The site on this target, a plasmid maintenance system killer protein from Pseudomonadota, poses a problem of mixed chemistry. Leucine, isoleucine and alanine side chains lie along a helix and a nearby loop, among arginines, an aspartate and a glutamine. A binder has to cover the greasy surface while leaving the polar groups with partners or water.

Target sequence: MIRSFRSKGLERFAATGDVSKLSVQNPARLRRILLALDAANRPEQLNIPGLRFHALKGGEKGRYALDASGNWRITFGWDGEDAIDVDLEDYH

The starting design is a helical minibinder of 89 residues: MRERVVRVAREMLEEAVRRIRESGGGYTVADALREMKREMARLKREAGGDEEIRDLVQSHTAAFIFSLLEASEEEVDADVEAVRRIARQ

Folding the sequences together gives this model.
Amino acid sequence: MIRSFRSKGLERFAATGDVSKLSVQNPARLRRILLALDAANRPEQLNIPGLRFHALKGGEKGRYALDASGNWRITFGWDGEDAIDVDLEDYH
Amino acid sequence: MRERVVRVAREMLEEAVRRIRESGGGYTVADALREMKREMARLKREAGGDEEIRDLVQSHTAAFIFSLLEASEEEVDADVEAVRRIARQ
Repeated sequence: MIRSFRSKGLERFAATGDVSKLSVQNPARLRRILLALDAANRPEQLNIPGLRFHALKGGEKGRYALDASGNWRITFGWDGEDAIDVDLEDYH
Repeated sequence: MRERVVRVAREMLEEAVRRIRESGGGYTVADALREMKREMARLKREAGGDEEIRDLVQSHTAAFIFSLLEASEEEVDADVEAVRRIARQ
């Protein structure tokens, strides 16, 4: 399950569907990712075709990324059975 | 049992997408998710304490949610709150 968000805009979107604080091109895809992420109990369960799931390196070791929309990625850590510090990042 | 989990998950998704598209609103994304949750719970019970099979079932649960919603994009907007509620169970 998702325990926490880094992005307040993403947290608001997840709770209410309000996309006004986000600049993603495909909010419906973002919703689908968040629902799948909330259903998972291990990060590798997000290794789903189309998401390009991968672990991050260096200063972000212990975090993972999914392709969200355009250059946007969802990043997150993991603790126990929960995703933590879920963020939405513009990645160039 | 691994093969059965994979087969059941794939067949459920194909059937759910077909039924939603063909029903004209009579069979919804929320209906498909409820049915999927029942089937995944049944598979977990049959797995008992087999952690590898239980993890496989959860992997297919996450994949089913994503894939169903992607294939049923137009239908989801009418039932967002129900979909969110079922997915979180």

Nothing here is measured in a lab: structures and outcomes alike are computed predictions. Each variant is made from and compared with the parent, the best design so far.

## Variant 1: positions 55 and 58

Two swaps fall in binder helix 3: aspartate 55 to serine and glutamine 58 to arginine. Asp55 forms a salt bridge with target Arg42 and a backbone hydrogen bond to Gln45. Gln58 hydrogen-bonds to the backbone of target Ala39 and rests against Asn41 and Gln45.

If we introduce both, we see far looser predicted binding, and the parent stays. No reliable bound arrangement emerges. An arginine at 58 might be repelled by target Arg42, but neither swap is tested alone.

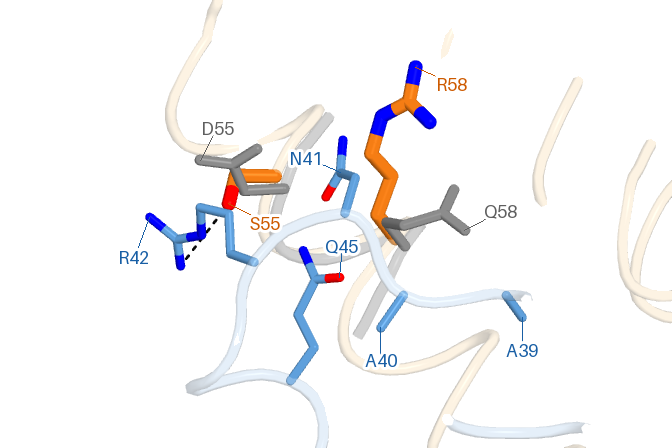
Aspartate 55 to serine and glutamine 58 to arginine near target Ala39, Arg42 and Gln45, with old side chains gray, new ones orange and target residues blue. The close-ups each come from a single predicted structure, whose polar contacts are dashed; the text goes by what most predictions agree on, which may be fewer bonds.

## Variant 2: position 88

The swap is arginine 88 to tyrosine in binder helix 4, where Arg88 pairs with target Asp38. The modelled interface is plausibly less stable, so the swap is dropped. The binder's placement becomes uncertain, perhaps because neutral tyrosine cannot replace the salt bridge.

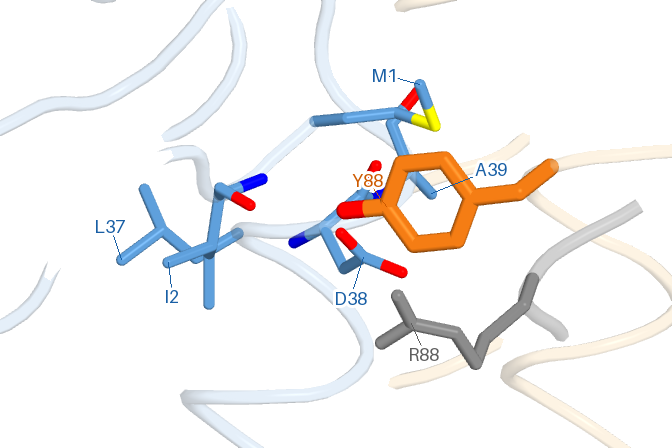
Arginine 88 to tyrosine, overlaid on the parent's pose, near target Met1 and Asp38.

## Variant 3: position 67

Binder Ser67, in helix 3, has no consistent target contact. Here's what serine 67 to glutamate does: it raises predicted affinity, and this variant becomes the parent. Glu67 reaches target Ile48, which suggests that its added length matters more than its charge.

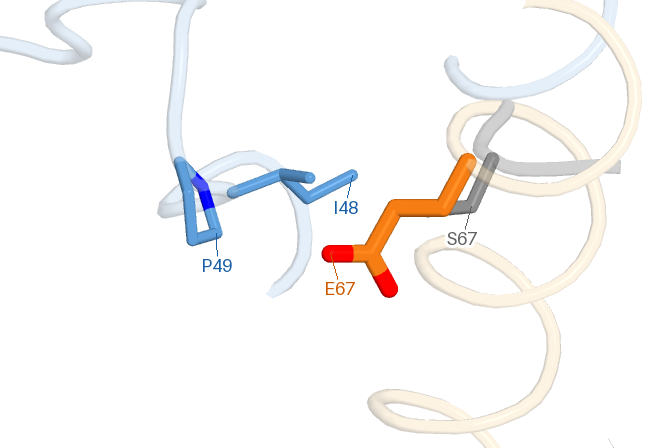
Serine 67 to glutamate beside target Ile48 and Pro49.

## Variant 4: position 65

Binder Ile65, in helix 3, sits against target Leu35. If we change isoleucine 65 to valine, we see looser predicted binding, so isoleucine stays. Valine still meets Leu35, but with one carbon fewer it probably fills the space less well.

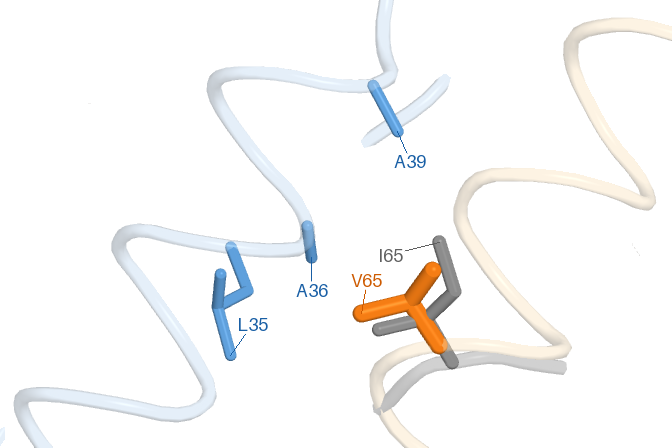
Isoleucine 65 to valine near target Leu35, Ala36 and Ala39.

## Variant 5: position 67

The swap is glutamate 67 to phenylalanine, replacing the side chain that lies against target Ile48. The modelled interface is plausibly more stable, and the swap is carried forward.

Phe67 covers both Ile48 and Pro49 of the target loop, a nonpolar patch that likely suits an aromatic ring. The gain comes even though binder Glu70 loses its salt bridges to target Arg29 and Arg32.

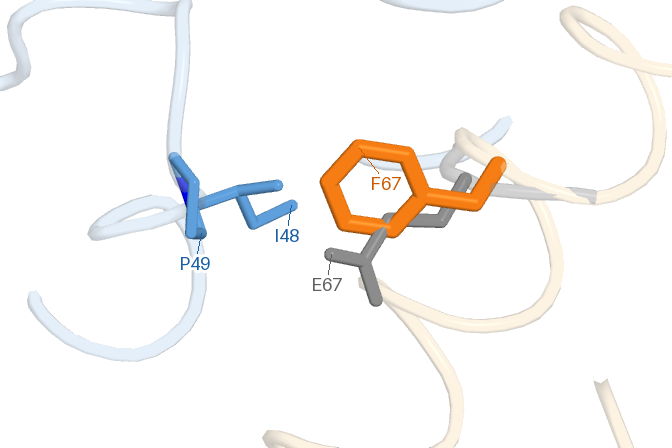
Glutamate 67 to phenylalanine beside target Ile48 and Pro49.

## Variant 6: positions 65 and 83

This variant combines isoleucine 65 to methionine in helix 3 with valine 83 to tyrosine in helix 4. Both original residues touch target Leu35. The pair sharply lowers predicted affinity and is discarded. The binder cannot be placed with confidence. Crowding around Leu35 is a reasonable guess, though either swap could be responsible.

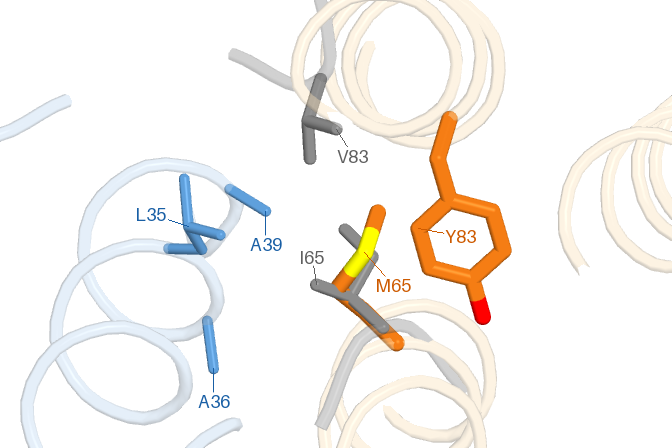
Isoleucine 65 to methionine and valine 83 to tyrosine near target Leu35, Ala36 and Ala39.

## Variant 7: position 88

Binder Arg88 now touches target Met1 as well as pairing with Asp38. If we change arginine 88 to tryptophan, predicted binding holds about steady, and the parent stays. Trp88 only grazes target Leu35, so the contacts do not explain why losing the salt bridge costs so little.

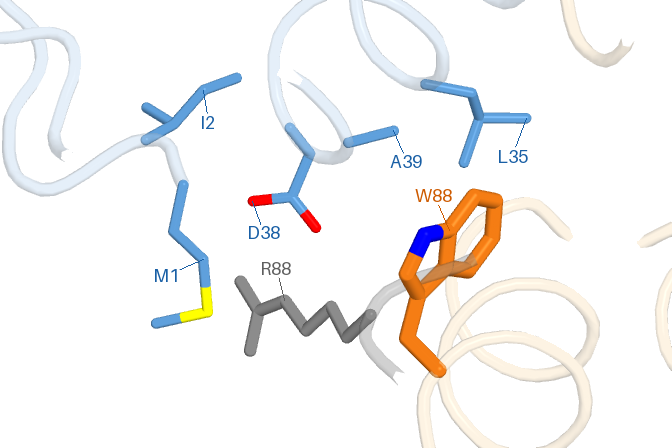
Arginine 88 to tryptophan near target Met1, Leu35 and Asp38.

## Variant 8: position 80

Binder Val80, in helix 4, leans on target Arg31. After valine 80 to isoleucine, the modelled interface is plausibly as stable as before, and valine is retained. Ile80 makes no persistent contact, suggesting that touching Arg31 contributes little.

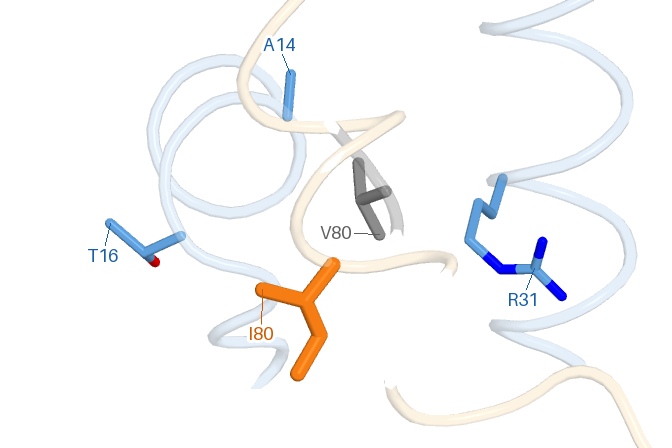
Valine 80 to isoleucine near target Ala14, Thr16 and Arg31.

## Variant 9: positions 55 and 63

The swaps are aspartate 55 to serine and alanine 63 to tryptophan, both in helix 3. Asp55 lies against target Arg42, forms a salt bridge with it and hydrogen-bonds to Gln45. Ala63 touches target Ile48. Together the swaps raise predicted affinity, and both enter the parent.

Ser55 keeps only the Gln45 hydrogen bond, while Trp63 just brushes target Ile48 and Pro49. Elsewhere, binder Ala62 meets target Ala36 and binder Glu73 pairs with target Arg32, while binder Arg84 loses its salt bridge to target Asp38 and binder Arg88 leaves target Met1. The binder may be settling differently, but neither swap can be credited alone.

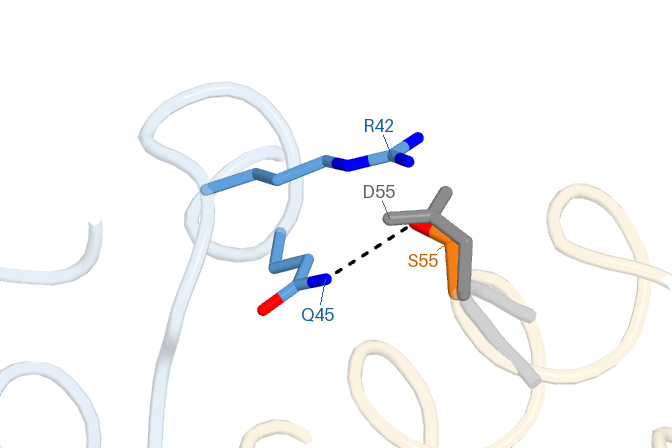
Aspartate 55 to serine beside target Arg42 and Gln45.

## Variant 10: position 87

Binder Ala87, in helix 4, touches target Leu35. If we change alanine 87 to isoleucine, we see tighter predicted binding, and this becomes the parent.

Ile87 spans target Leu35, Asp38 and Ala39, probably filling room that a methyl group leaves empty. Binder Leu69 also reaches Leu35, and binder Arg84 and Arg88 regain their respective contacts with target Asp38 and Met1.

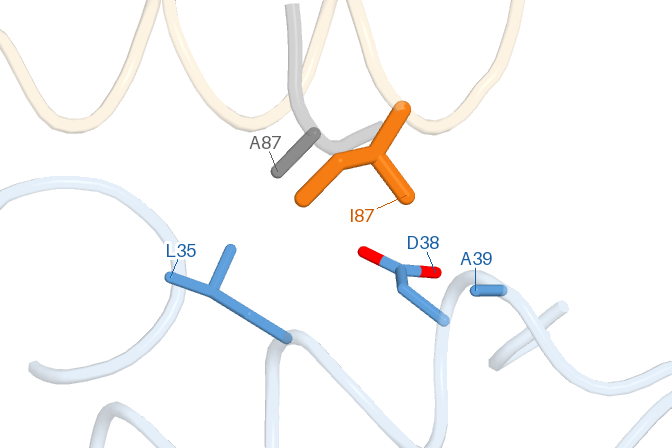
Alanine 87 to isoleucine beside target Leu35, Asp38 and Ala39.

## Variant 11: position 80

Valine 80 to isoleucine is applied to the new parent, where Val80 still touches target Arg31. The modelled interface is plausibly just as stable, and the parent stands. Ile80 keeps that contact and binder Glu73 meets target Ala28, with no evident benefit.

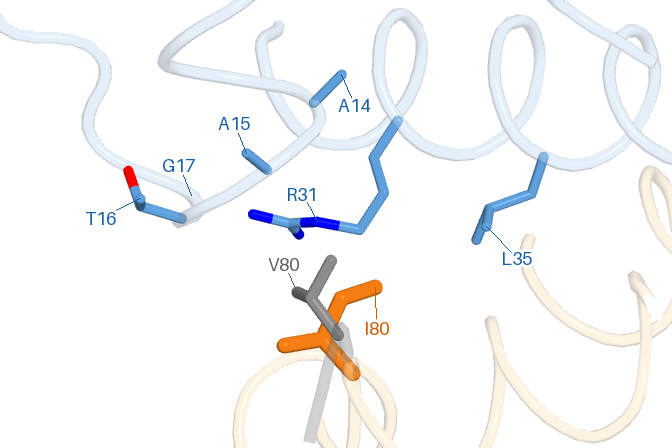
Valine 80 to isoleucine near target Arg31 and Leu35.

## Variant 12: position 12

Binder Met12, in helix 1, has no lasting target contact. Changing methionine 12 to alanine leaves predicted affinity about unchanged, and the swap is not kept. Alanine makes no lasting contact either, as expected away from the interface.

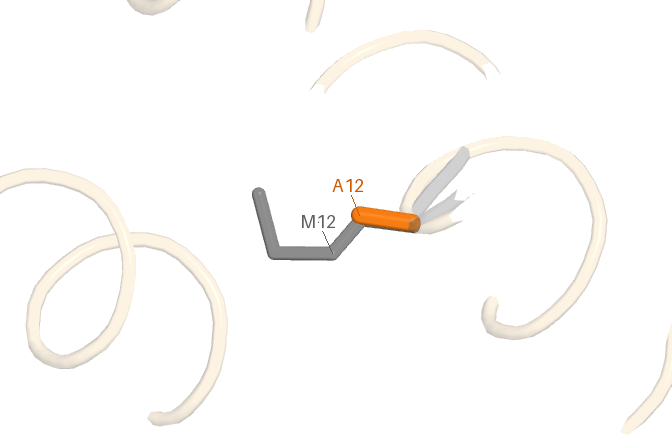
Methionine 12 to alanine, with no target residue close enough to draw.

## Variant 13: position 88

Binder Arg88 rests against target Met1 and Asp38 and forms a salt bridge with the latter. If we change arginine 88 to tryptophan in this parent, we see looser predicted binding, so arginine stays.

Trp88 touches both residues and hydrogen-bonds to Asp38, but offers no charge. Binder Arg84 and Ile87 lose contact with target Leu35, and Ile87 also leaves Asp38. The ring may disturb packing around Ile87, which would explain why the same swap is tolerated beside the smaller Ala87 in variant 7.

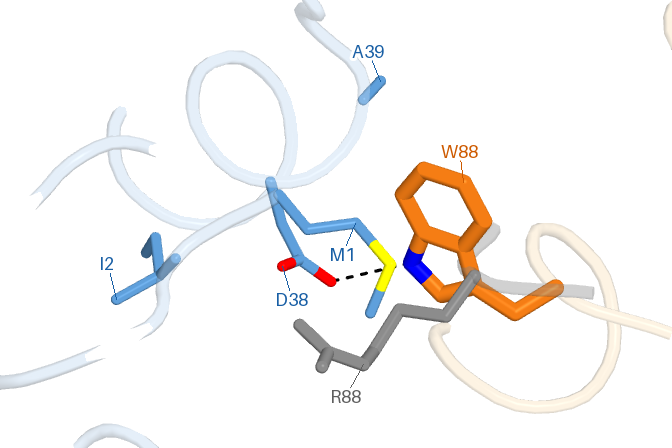
Arginine 88 to tryptophan near target Met1 and Asp38.

## Variant 14: position 57

Binder Val57 lies in helix 3 without a regular target partner. After valine 57 to isoleucine, the modelled interface is plausibly as stable as before, and the parent is retained. Ile57 finds no partner either, so its extra carbon probably has nothing to cover.

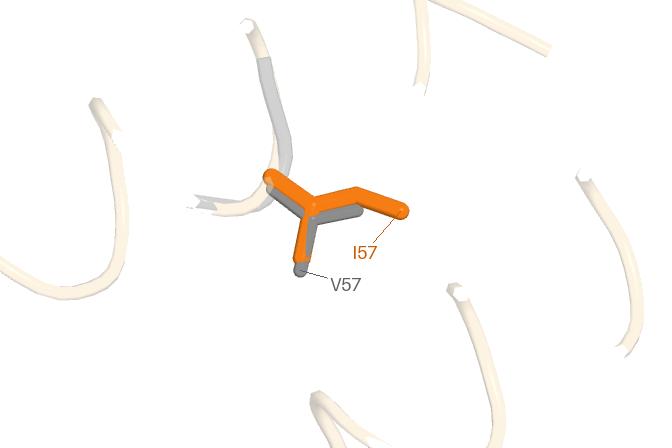
Valine 57 to isoleucine, with no target residue near enough to show.

## Variant 15: position 61

Binder Thr61, in helix 3, skims target Ala39. Here's what threonine 61 to isoleucine does: it keeps predicted affinity about level, and threonine stays.

Ile61 also only skims Ala39. Binder Ser55, Gln58 and Glu70 gain interactions with target Arg42, Asn41 and Arg32 respectively, perhaps offset by binder Arg84 losing its salt bridge to target Asp38.

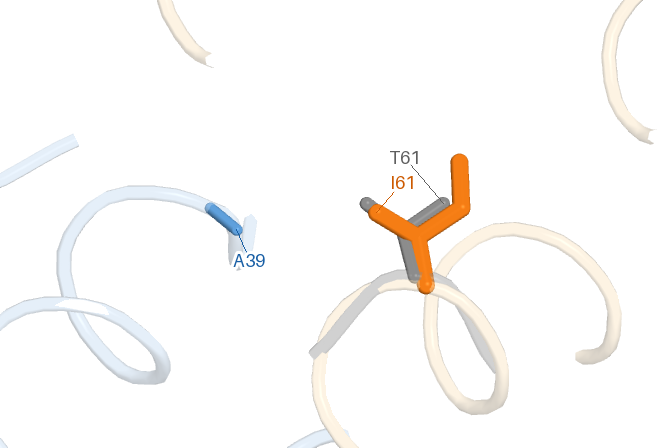
Threonine 61 to isoleucine beside target Ala39.

## Variant 16: positions 61 and 80

Threonine 61 to isoleucine joins valine 80 to isoleucine. Thr61 lightly touches target Ala39, and Val80 sits against target Arg31. If we introduce both, we see roughly steady predicted binding, and neither is kept. Each isoleucine repeats its predecessor's contact, so the added bulk apparently covers little useful surface.

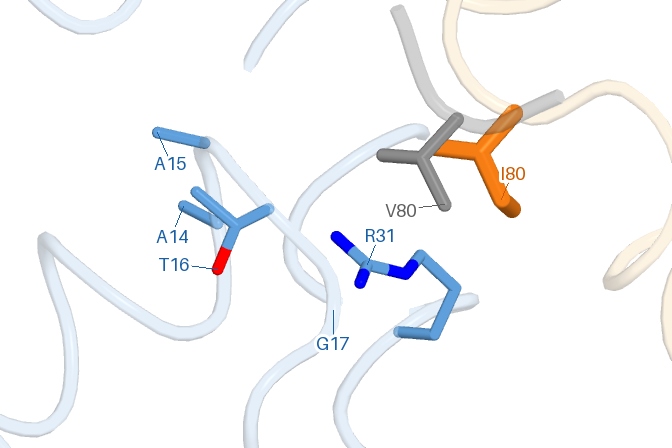
Valine 80 to isoleucine near target Ala14, Thr16 and Arg31.

## Variant 17: positions 67 and 80

The swaps are phenylalanine 67 to glutamate and valine 80 to isoleucine. Phe67 covers target Ile48 and Pro49, and Val80 touches target Arg31. The modelled interface is plausibly as stable as before, and the parent stays.

Glu67 scarcely reaches Ile48, but binder Trp63 now settles against it, and Ile80 touches target Leu35 as well as Arg31. These contacts may compensate for the missing ring, whose advantage in variant 5 arises without Trp63.

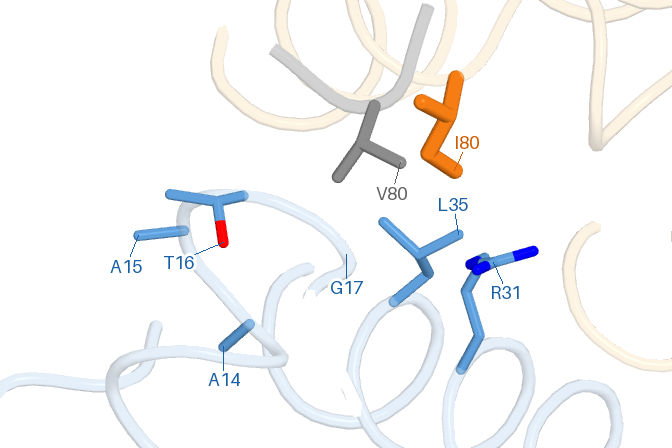
Valine 80 to isoleucine near target Arg31 and Leu35.

## What the target wants

The best design overall is variant 10, predicted to bind far better than the start. It carries aspartate 55 to serine, alanine 63 to tryptophan, serine 67 to phenylalanine and alanine 87 to isoleucine.

Final sequence: MRERVVRVAREMLEEAVRRIRESGGGYTVADALREMKREMARLKREAGGDEEIRSLVQSHTAWFIFFLLEASEEEVDADVEAVRRIIRQ

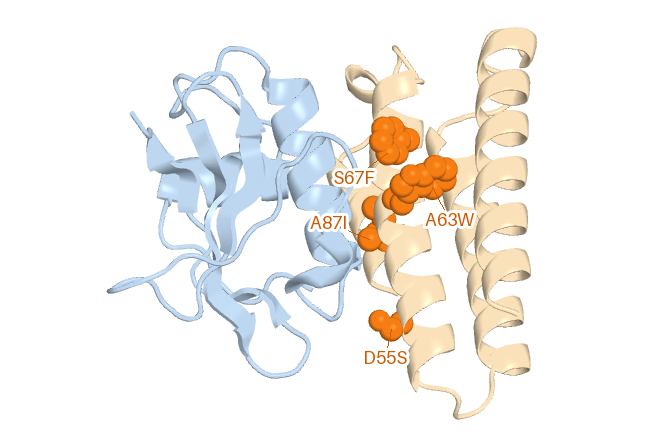
The final complex, with the target pale blue, the binder pale orange and side chains that differ from the start as orange spheres.

The predictions favor well-fitted nonpolar coverage of two patches. Around target Leu35, binder Ile65, Leu69 and Ile87 supply branched aliphatic side chains. At target Ile48 and Pro49, binder Phe67 supplies a ring, though it appears less necessary with Trp63 and Ile80 present. Binder Phe66, never varied, lies against target Arg32, Ile33, Ile48 and Leu51.

At the polar edges, the favored design offers positive Arg84 and Arg88 to target Asp38, and hydrogen bonds from Ser55 to target Gln45 and from Gln58 to the target's Ala39 backbone.

In the binder, the predictions disfavor shrinking Ile65 to valine, combining Met65 with Tyr83, and combining Ser55 with Arg58. The aromatic residues tried at 88 are neutral at best, and the swaps tried at 12, 57, 61 and 80 offer no clear gain.